Mutational analysis of a minibinder against the pilus adhesin PilV

The target is PilV, the shufflon system adhesin at the tip of a plasmid conjugative transfer pilus in Arsenophonus nasoniae. The sequence used may represent one domain of the protein.

Target sequence: MNIPEAAPLRRSRVACYVQKVVVEGSSCPSNGLVSRDVKGALLSCQTGRWTKTTGLGPVSYHKTNSGAKNIGSHDFCAIAGFHLPGSHFDYVACHVKPDEHKNWILSGGPQFFVRFQCEAICIN

Starting binder, 66 residues: MKKSDYFVVEIHINGHIIVVMMSKKISEKEYEDILEEIFKYFGVKTTEEQLKKAAKQVLELAKEQQ

Predicted starting complex, target first:
């Protein structure tokens, strides 16, 4: 038995997942998973199928095509999508996180400031 | 460049979630360099061990994509 030093899981926790777009009504492998459809609608796995989550408060969508943008106060935000303006990028990265005042900051980069978009969906 | 030459990964690290669309790379070092740039840009502090682990995970995920 190897006890990992564990990067003792709390201090070295890194989880990387493929960002998947799913189709409402299609099969999903485990209830409780969360994803989105091609339009960015939030879906959760319920009874084995991707289902629009009803009963959430109003959702809002936000986007930035340059550095950091304050997208306001929300209960929760997640990256919902992104667009690349062309074929000569190595990568585009999108990030959303609340600051100490519960204002959510949506940002994208670090590559050059061309017409990329990072989109966030927020629940209120 | 073909759409199939890119993949999307969501990275959870130190309380940050970063969504990255990037072209497939061959080596772990290439991913490590890209991720280091990304983490520095967003102010995500990592140890060298965390960075290498993230790069290894991204490489393995990229191999699973066609």
């Amino acid at each position: 038995m190897n006890i990992p030093e564990a990067a003792p899981l709390r201090r070295s926790r890194v989880a990387c997942y493929v960002q998947k777009v799913v189709v409402e009504g299609s099969s999903c492998p485990s209830n409780g998973l969360v994803s989105r459809d091609v339009k960015g609608a939030l879906l959760s796995c319920q009874t084995g199928r991707w289902t629009k989550t009803t009963g959430l408060g109003p959702v809002s969508y936000h986007k930035t095509n340059s550095g950091a943008k304050n997208i306001g106060s929300h209960d929760f935000c997640a990256i919902a999508g992104f667009h690349l303006p062309g074929s000569h990028f190595d990568y585009v990265a999108c990030h959303v996180k609340p600051d100490e005042h519960k204002n959510w900051i949506l940002s994208g980069g670090p590559q050059f400031f061309v017409r990329f978009q990072c989109e966030a969906i927020c629940i209120n | 460049m073909k759409k199939s030459d890119y993949f999307v990964v969501e990275i959870h690290i130190n309380g940050h979630i970063i969504v990255v669309m990037m072209s497939k790379k061959i080596s772990e070092k290439e991913y490590e360099d890209i991720l280091e740039e990304i983490f520095k840009y967003f102010g995500v502090k990592t140890t060298e061990e965390q960075l290498k682990k993230a790069a290894k995970q991204v490489l393995e995920l990229a191999k699973e994509q066609q």

The site centres on a target strand that includes Y91 through H95, flanked by F82 and by loops carrying F89, D90 and P110. In the starting complex, the binder's second strand pairs with this strand and its first helix lies against the target's Y91, A93 and G108. Its first strand and second helix reach the region around target C16.

All structures and binding effects described here are computed, not measured. Each design is built on and compared with the template, meaning the best design so far. Mutations always refer to the binder.

1. What S23K, E36L and L61V together produce is much tighter predicted binding. K23 keeps the backbone hydrogen bond that serine made with target D90, position 36 has no steady contact before or after, and the shorter V61 gives up contact with target C16 and V18. Meanwhile, binder I17 gains a backbone hydrogen bond to target V96 and touches both V96 and F76. This extended strand pairing may explain the gain, although no single mutation can be credited. The design becomes the template.

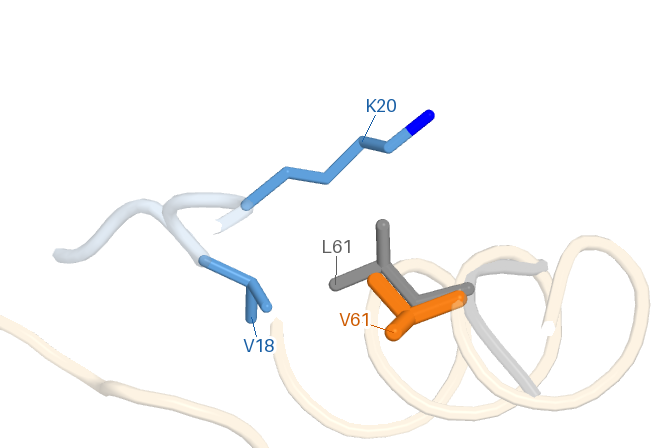
L61V near target V18 and K20, with the old side chain in gray, the new one in orange and target residues in blue. The close-ups each come from a single predicted structure, whose polar contacts are dashed; some don't hold up in repeat predictions, and the text doesn't count them.

2. The predicted affinity of the I18H, A54V, V58F variant comes out far behind the template's. No reliable binding arrangement emerges. In the template, I18 rests against target H95, while positions 54 and 58 make no steady contact with the target. A polar histidine in the pairing strand could be responsible, as could extra bulk in the second helix. The template is unchanged.

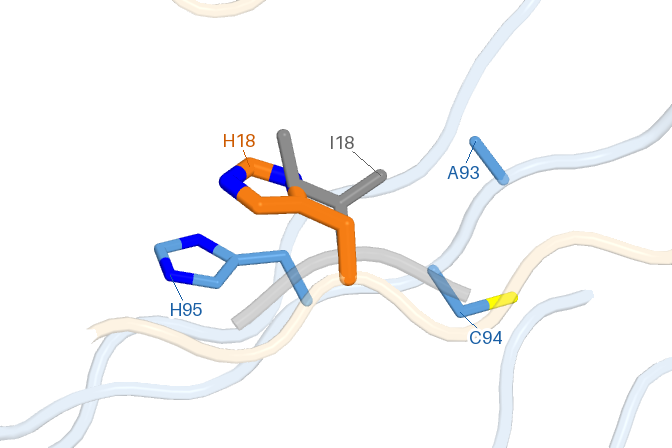
I18H beside target A93, C94 and H95.

3. Modelled engagement of the target by the H16Q, I34V, I38V variant wanes. Q16 preserves the hydrogen bond to target H95 but no longer nestles against that residue. Both valines still reach target Y91, and V38 also reaches A93, yet the binder shifts and its I17 loses side-chain contact with target V96. The smaller side chains may fill the interface less completely. The mutations are discarded.

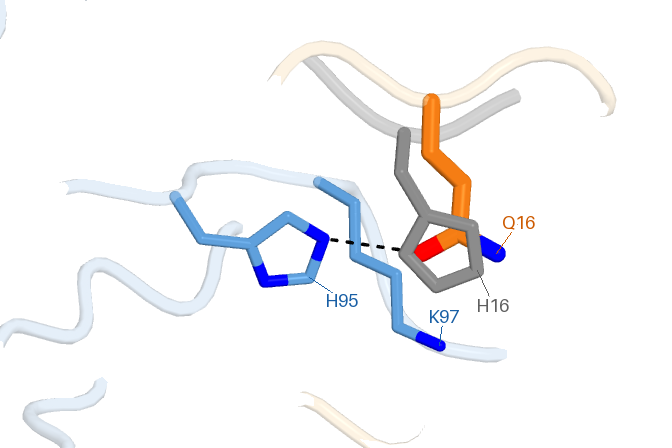
H16Q beside target H95 and K97.

4. If H12M, F42S and V58I are engineered into the binder, the target is expected to find it a much looser partner. F42 covers target A93, H95, S107, G108 and G109, whereas serine reaches only H95. Binder I17 also loses its hold on target F76 and V96. A new backbone hydrogen bond from M12 to target A15 and a contact from I58 to target C16 do not compensate. Removal of the broad aromatic ring is a plausible cause, and the template stands.

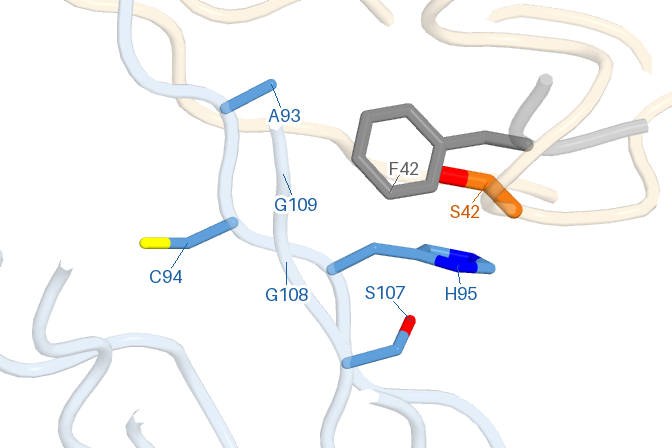
F42S facing target A93, H95 and S107 to G109.

5. The combination I13K, E37M and F42N appears, in the model, to impair binding severely. The binder cannot be placed with confidence. The mutations put a charge where I13 touched target C16, remove the carboxylate that hydrogen-bonded to target Y91, and replace the F42 ring with a small polar amide. Any of these could contribute, and none is carried forward.

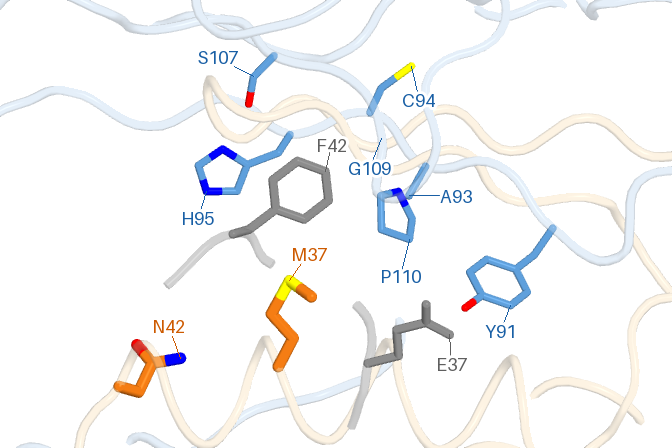
F42N and E37M near target Y91, A93, H95 and P110.

6. Relative to the template, I17L, Y41F and F42L make the predicted interaction much weaker. Again the position of the binder is uncertain. All three substitutions are conservative, but Y41F removes the hydroxyl that bonds to the backbone of target G108, F42L trades a flat ring for a branched chain, and I17L reshapes the side chain against target F76 and V96. Hydrophobicity alone seems insufficient across these positions. The template is retained.

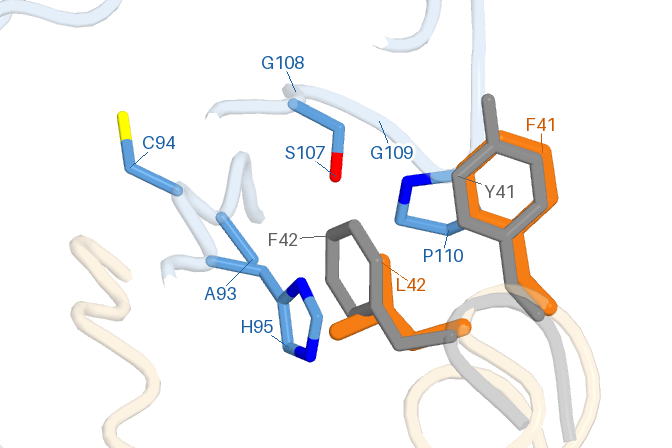
F42L and Y41F near target A93, H95, G108 and P110.

7. E37D produces tighter predicted binding. Glutamate hydrogen-bonds to target Y91 and touches P110. Aspartate, shorter by one methylene, keeps the hydrogen bond and lies against Y91 itself instead of P110. Because this is the only mutation, the gain belongs to it, perhaps because a less flexible side chain makes the same bond at a lower entropic cost. This design is the new template.

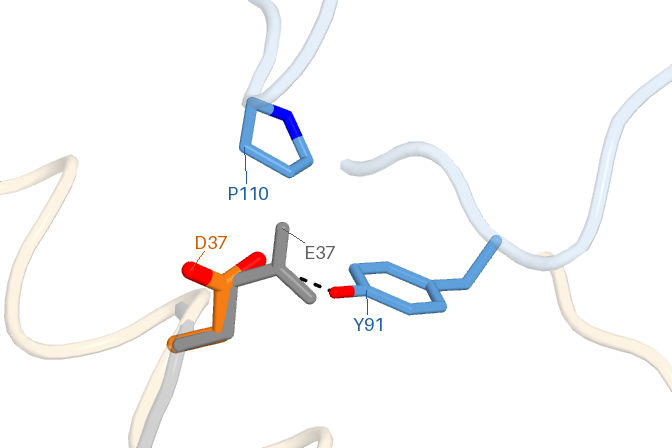
E37D beside target Y91 and P110.

8. The computed affinity of the V8I, I17M, Q57R variant comes out ahead. I8 presents a slightly larger hydrophobic group to target F82. M17 keeps the backbone hydrogen bond and side-chain contact with target V96, and reaches A78 and I79 in place of F76. R57 gives up the contacts glutamine made with target V18. Better filling of the nonpolar surface at positions 8 and 17 is a reasonable explanation, though their effects are not separated. All three mutations enter the template.

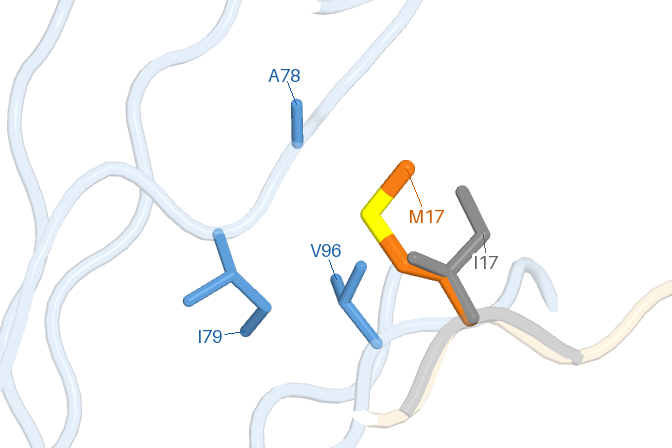
I17M beside target A78, I79 and V96.

9. Predicted engagement of the target by the M17I, I38T, T47S variant falls sharply. Isoleucine at position 17 returns to target F76 and leaves A78 and I79. The smaller, more polar T38 only grazes target Y91 and A93, which I38 covered, and the binder shifts. Position 47 has no steady contact in either form. The loss probably reflects thinner hydrophobic packing, and the design is set aside.

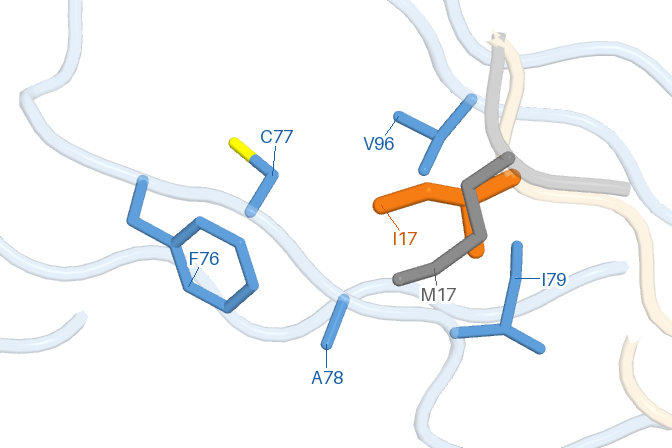
M17I among target F76, A78, I79 and V96.

10. With H16Y, the target is expected to find the binder a much looser partner. Tyrosine still touches target H95 and K97, but its hydrogen bond goes to K97, whereas histidine's went to H95. The neighbouring binder residue M17 loses contact with target I79 and V96, including its backbone bond. The larger ring apparently unseats this end of the paired strand, and new contacts from binder Y41 to target G108 and F112 do not offset this. The template keeps H16.

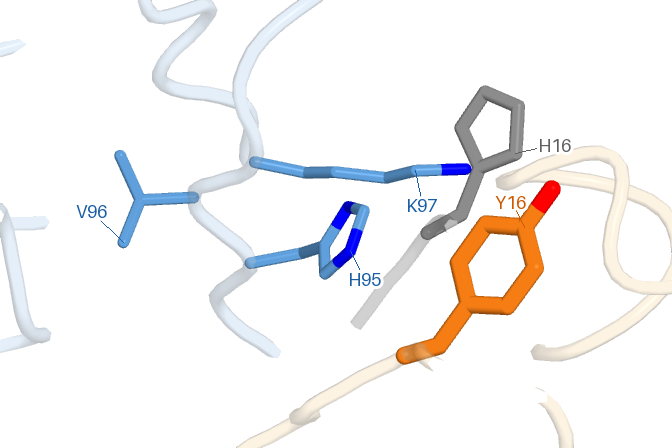
H16Y beside target H95, V96 and K97.

11. K3L, M17I and I38T together appear to impair modelled binding. L3 settles against target L84, which lysine scarcely reached, while I17 and T38 give up the same contacts as in design 9. The binder shifts, and K23 exchanges its backbone bond to target D90 for a salt bridge, while K25 loses its own salt bridge to D90. The added leucine contact may explain why the loss is milder than in design 9, but the two also differ at position 47. Nothing is carried forward.

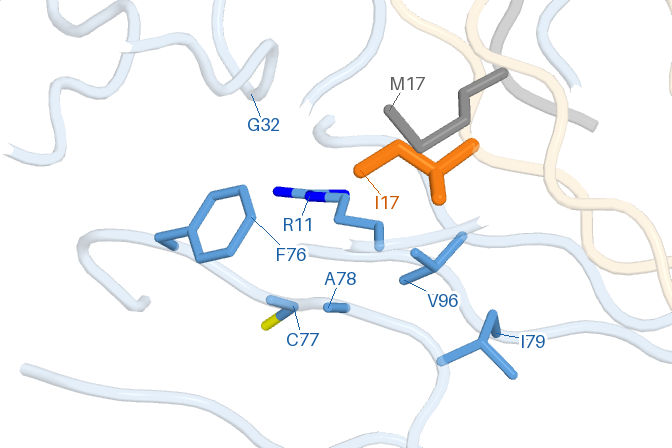
M17I with target F76, A78, I79 and V96 nearby.

12. V9Y, I11W and I34R make the predicted interaction much weaker than the template's. R34 keeps contact with target Y91 and adds a hydrogen bond to the backbone of D90. However, the binder moves and its K25 loses the salt bridge to D90, although binder E10 gains one to target K20. Positions 9 and 11 make no steady target contact before or after, so any effect of their new bulk is probably indirect, through the binder's fold. The template stands.

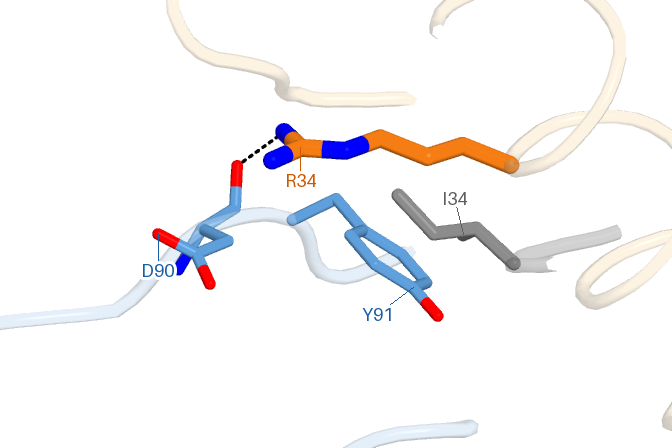
I34R beside target D90 and Y91.

13. What K25D produces is far weaker predicted binding. The model finds no dependable placement for the binder. In the template, K25 forms a salt bridge with target D90, and aspartate would replace that attraction with repulsion between two carboxylates. This single mutation suggests that a negative charge is poorly tolerated here, and K25 is kept.

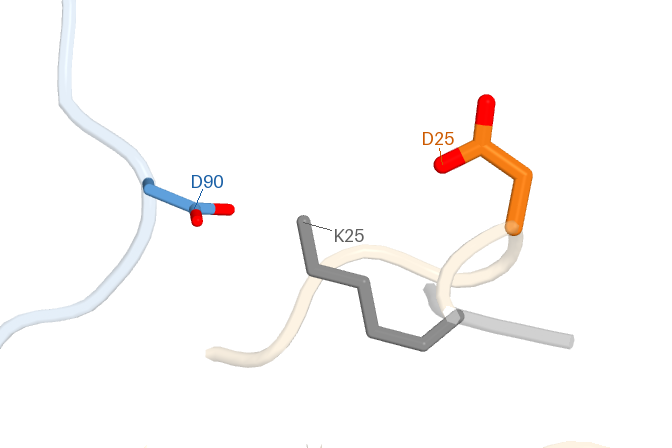
K25D beside target D90.

14. The predicted affinity of the Y6F, M17I, Q65N variant comes out behind. F6 still lies against target F89 but lacks the hydroxyl that bonded to its backbone. I17 again exchanges target A78 and I79 for F76, and position 65 makes no steady contact. Either the missing hydrogen bond or the loss of methionine's reach could account for the decline. The template is unchanged.

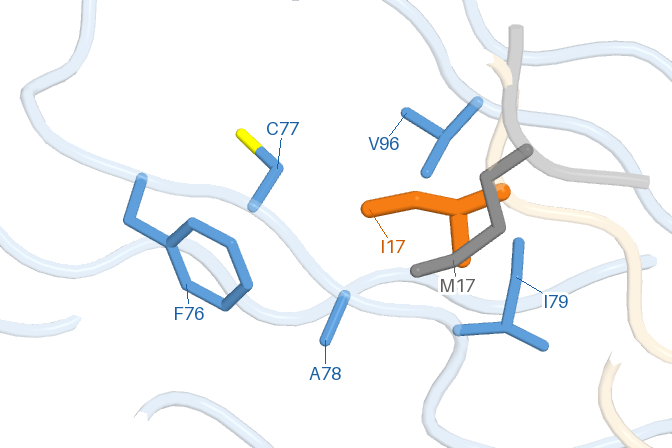
M17I facing target F76, A78, I79 and V96.

15. Computed engagement by the Y6N, M21L, K25Q variant wanes. N6 makes only marginal contact with target F89, and Q25 cannot form the salt bridge to D90. L21 keeps the backbone bond to target V92 and the contacts with F82 and L84, but touches F89 instead of F116. The loss is smaller than with K25D, consistent with a neutral residue being less disruptive than an opposite charge. These mutations are not adopted.

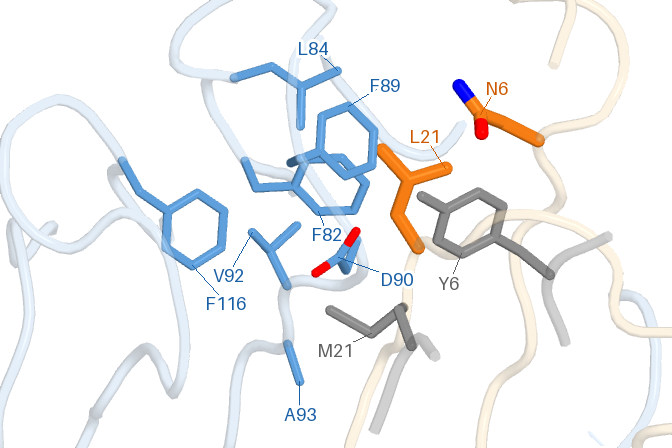
M21L and Y6N near target F82, L84, F89, V92 and F116.

16. If I8D is introduced, the target is expected to find the binder a far looser partner. Contact with target F82 disappears, and the binder adopts a different orientation. Valine and isoleucine both meet this aromatic ring, whereas a carboxylate is costly to bury against it and also favours strand structure less. The template keeps I8.

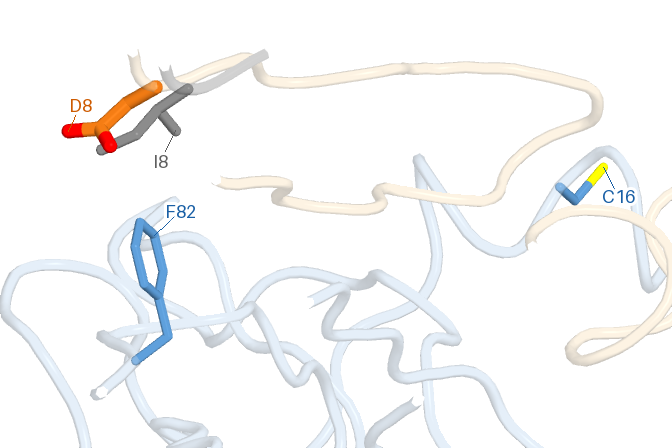
I8D with target C16 and F82.

Design 8 is the best overall. It carries V8I, I17M, S23K, E36L, E37D, Q57R and L61V, has a confidently modelled interface, and is predicted to bind much more tightly than the starting design.

Final sequence: MKKSDYFIVEIHINGHMIVVMMKKKISEKEYEDILLDIFKYFGVKTTEEQLKKAAKRVLEVAKEQQ

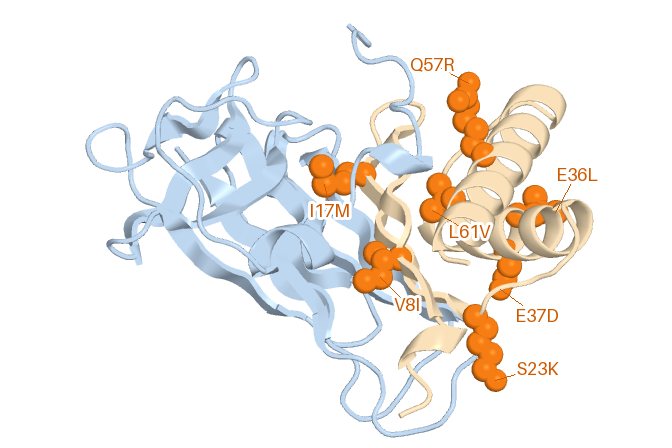
The final complex, with the target in pale blue, the binder in pale orange and side chains that differ from the start as orange spheres.

The predictions favor a binder whose second strand pairs along the target, with positions 17, 19, 21 and 23 making backbone hydrogen bonds to target V96, C94, V92 and D90. Nonpolar side chains at binder positions 8, 17, 19 and 21 cover the surface around target I79 and F82. Methionine appears preferable at 17, although it is never varied alone. At the ends of the strand, the predictions favor histidine at 16, bonded to target H95, and a positive charge at 25, facing target D90.

On the binder's first helix, aspartate is favored over glutamate at 37 for bonding to target Y91. Evidence from combined mutations also supports isoleucines at 34 and 38 over Y91, and phenylalanine at 42 across target A93, H95 and G108. It likewise supports tyrosines at 6 and 41, whose hydroxyls reach the backbones of target F89 and G108. Contacts from the second helix to target C16 and V18 appear dispensable. The clearest things to avoid are aspartate at 8 or 25 and tyrosine at 16, followed by smaller or more polar residues at 38 and 42.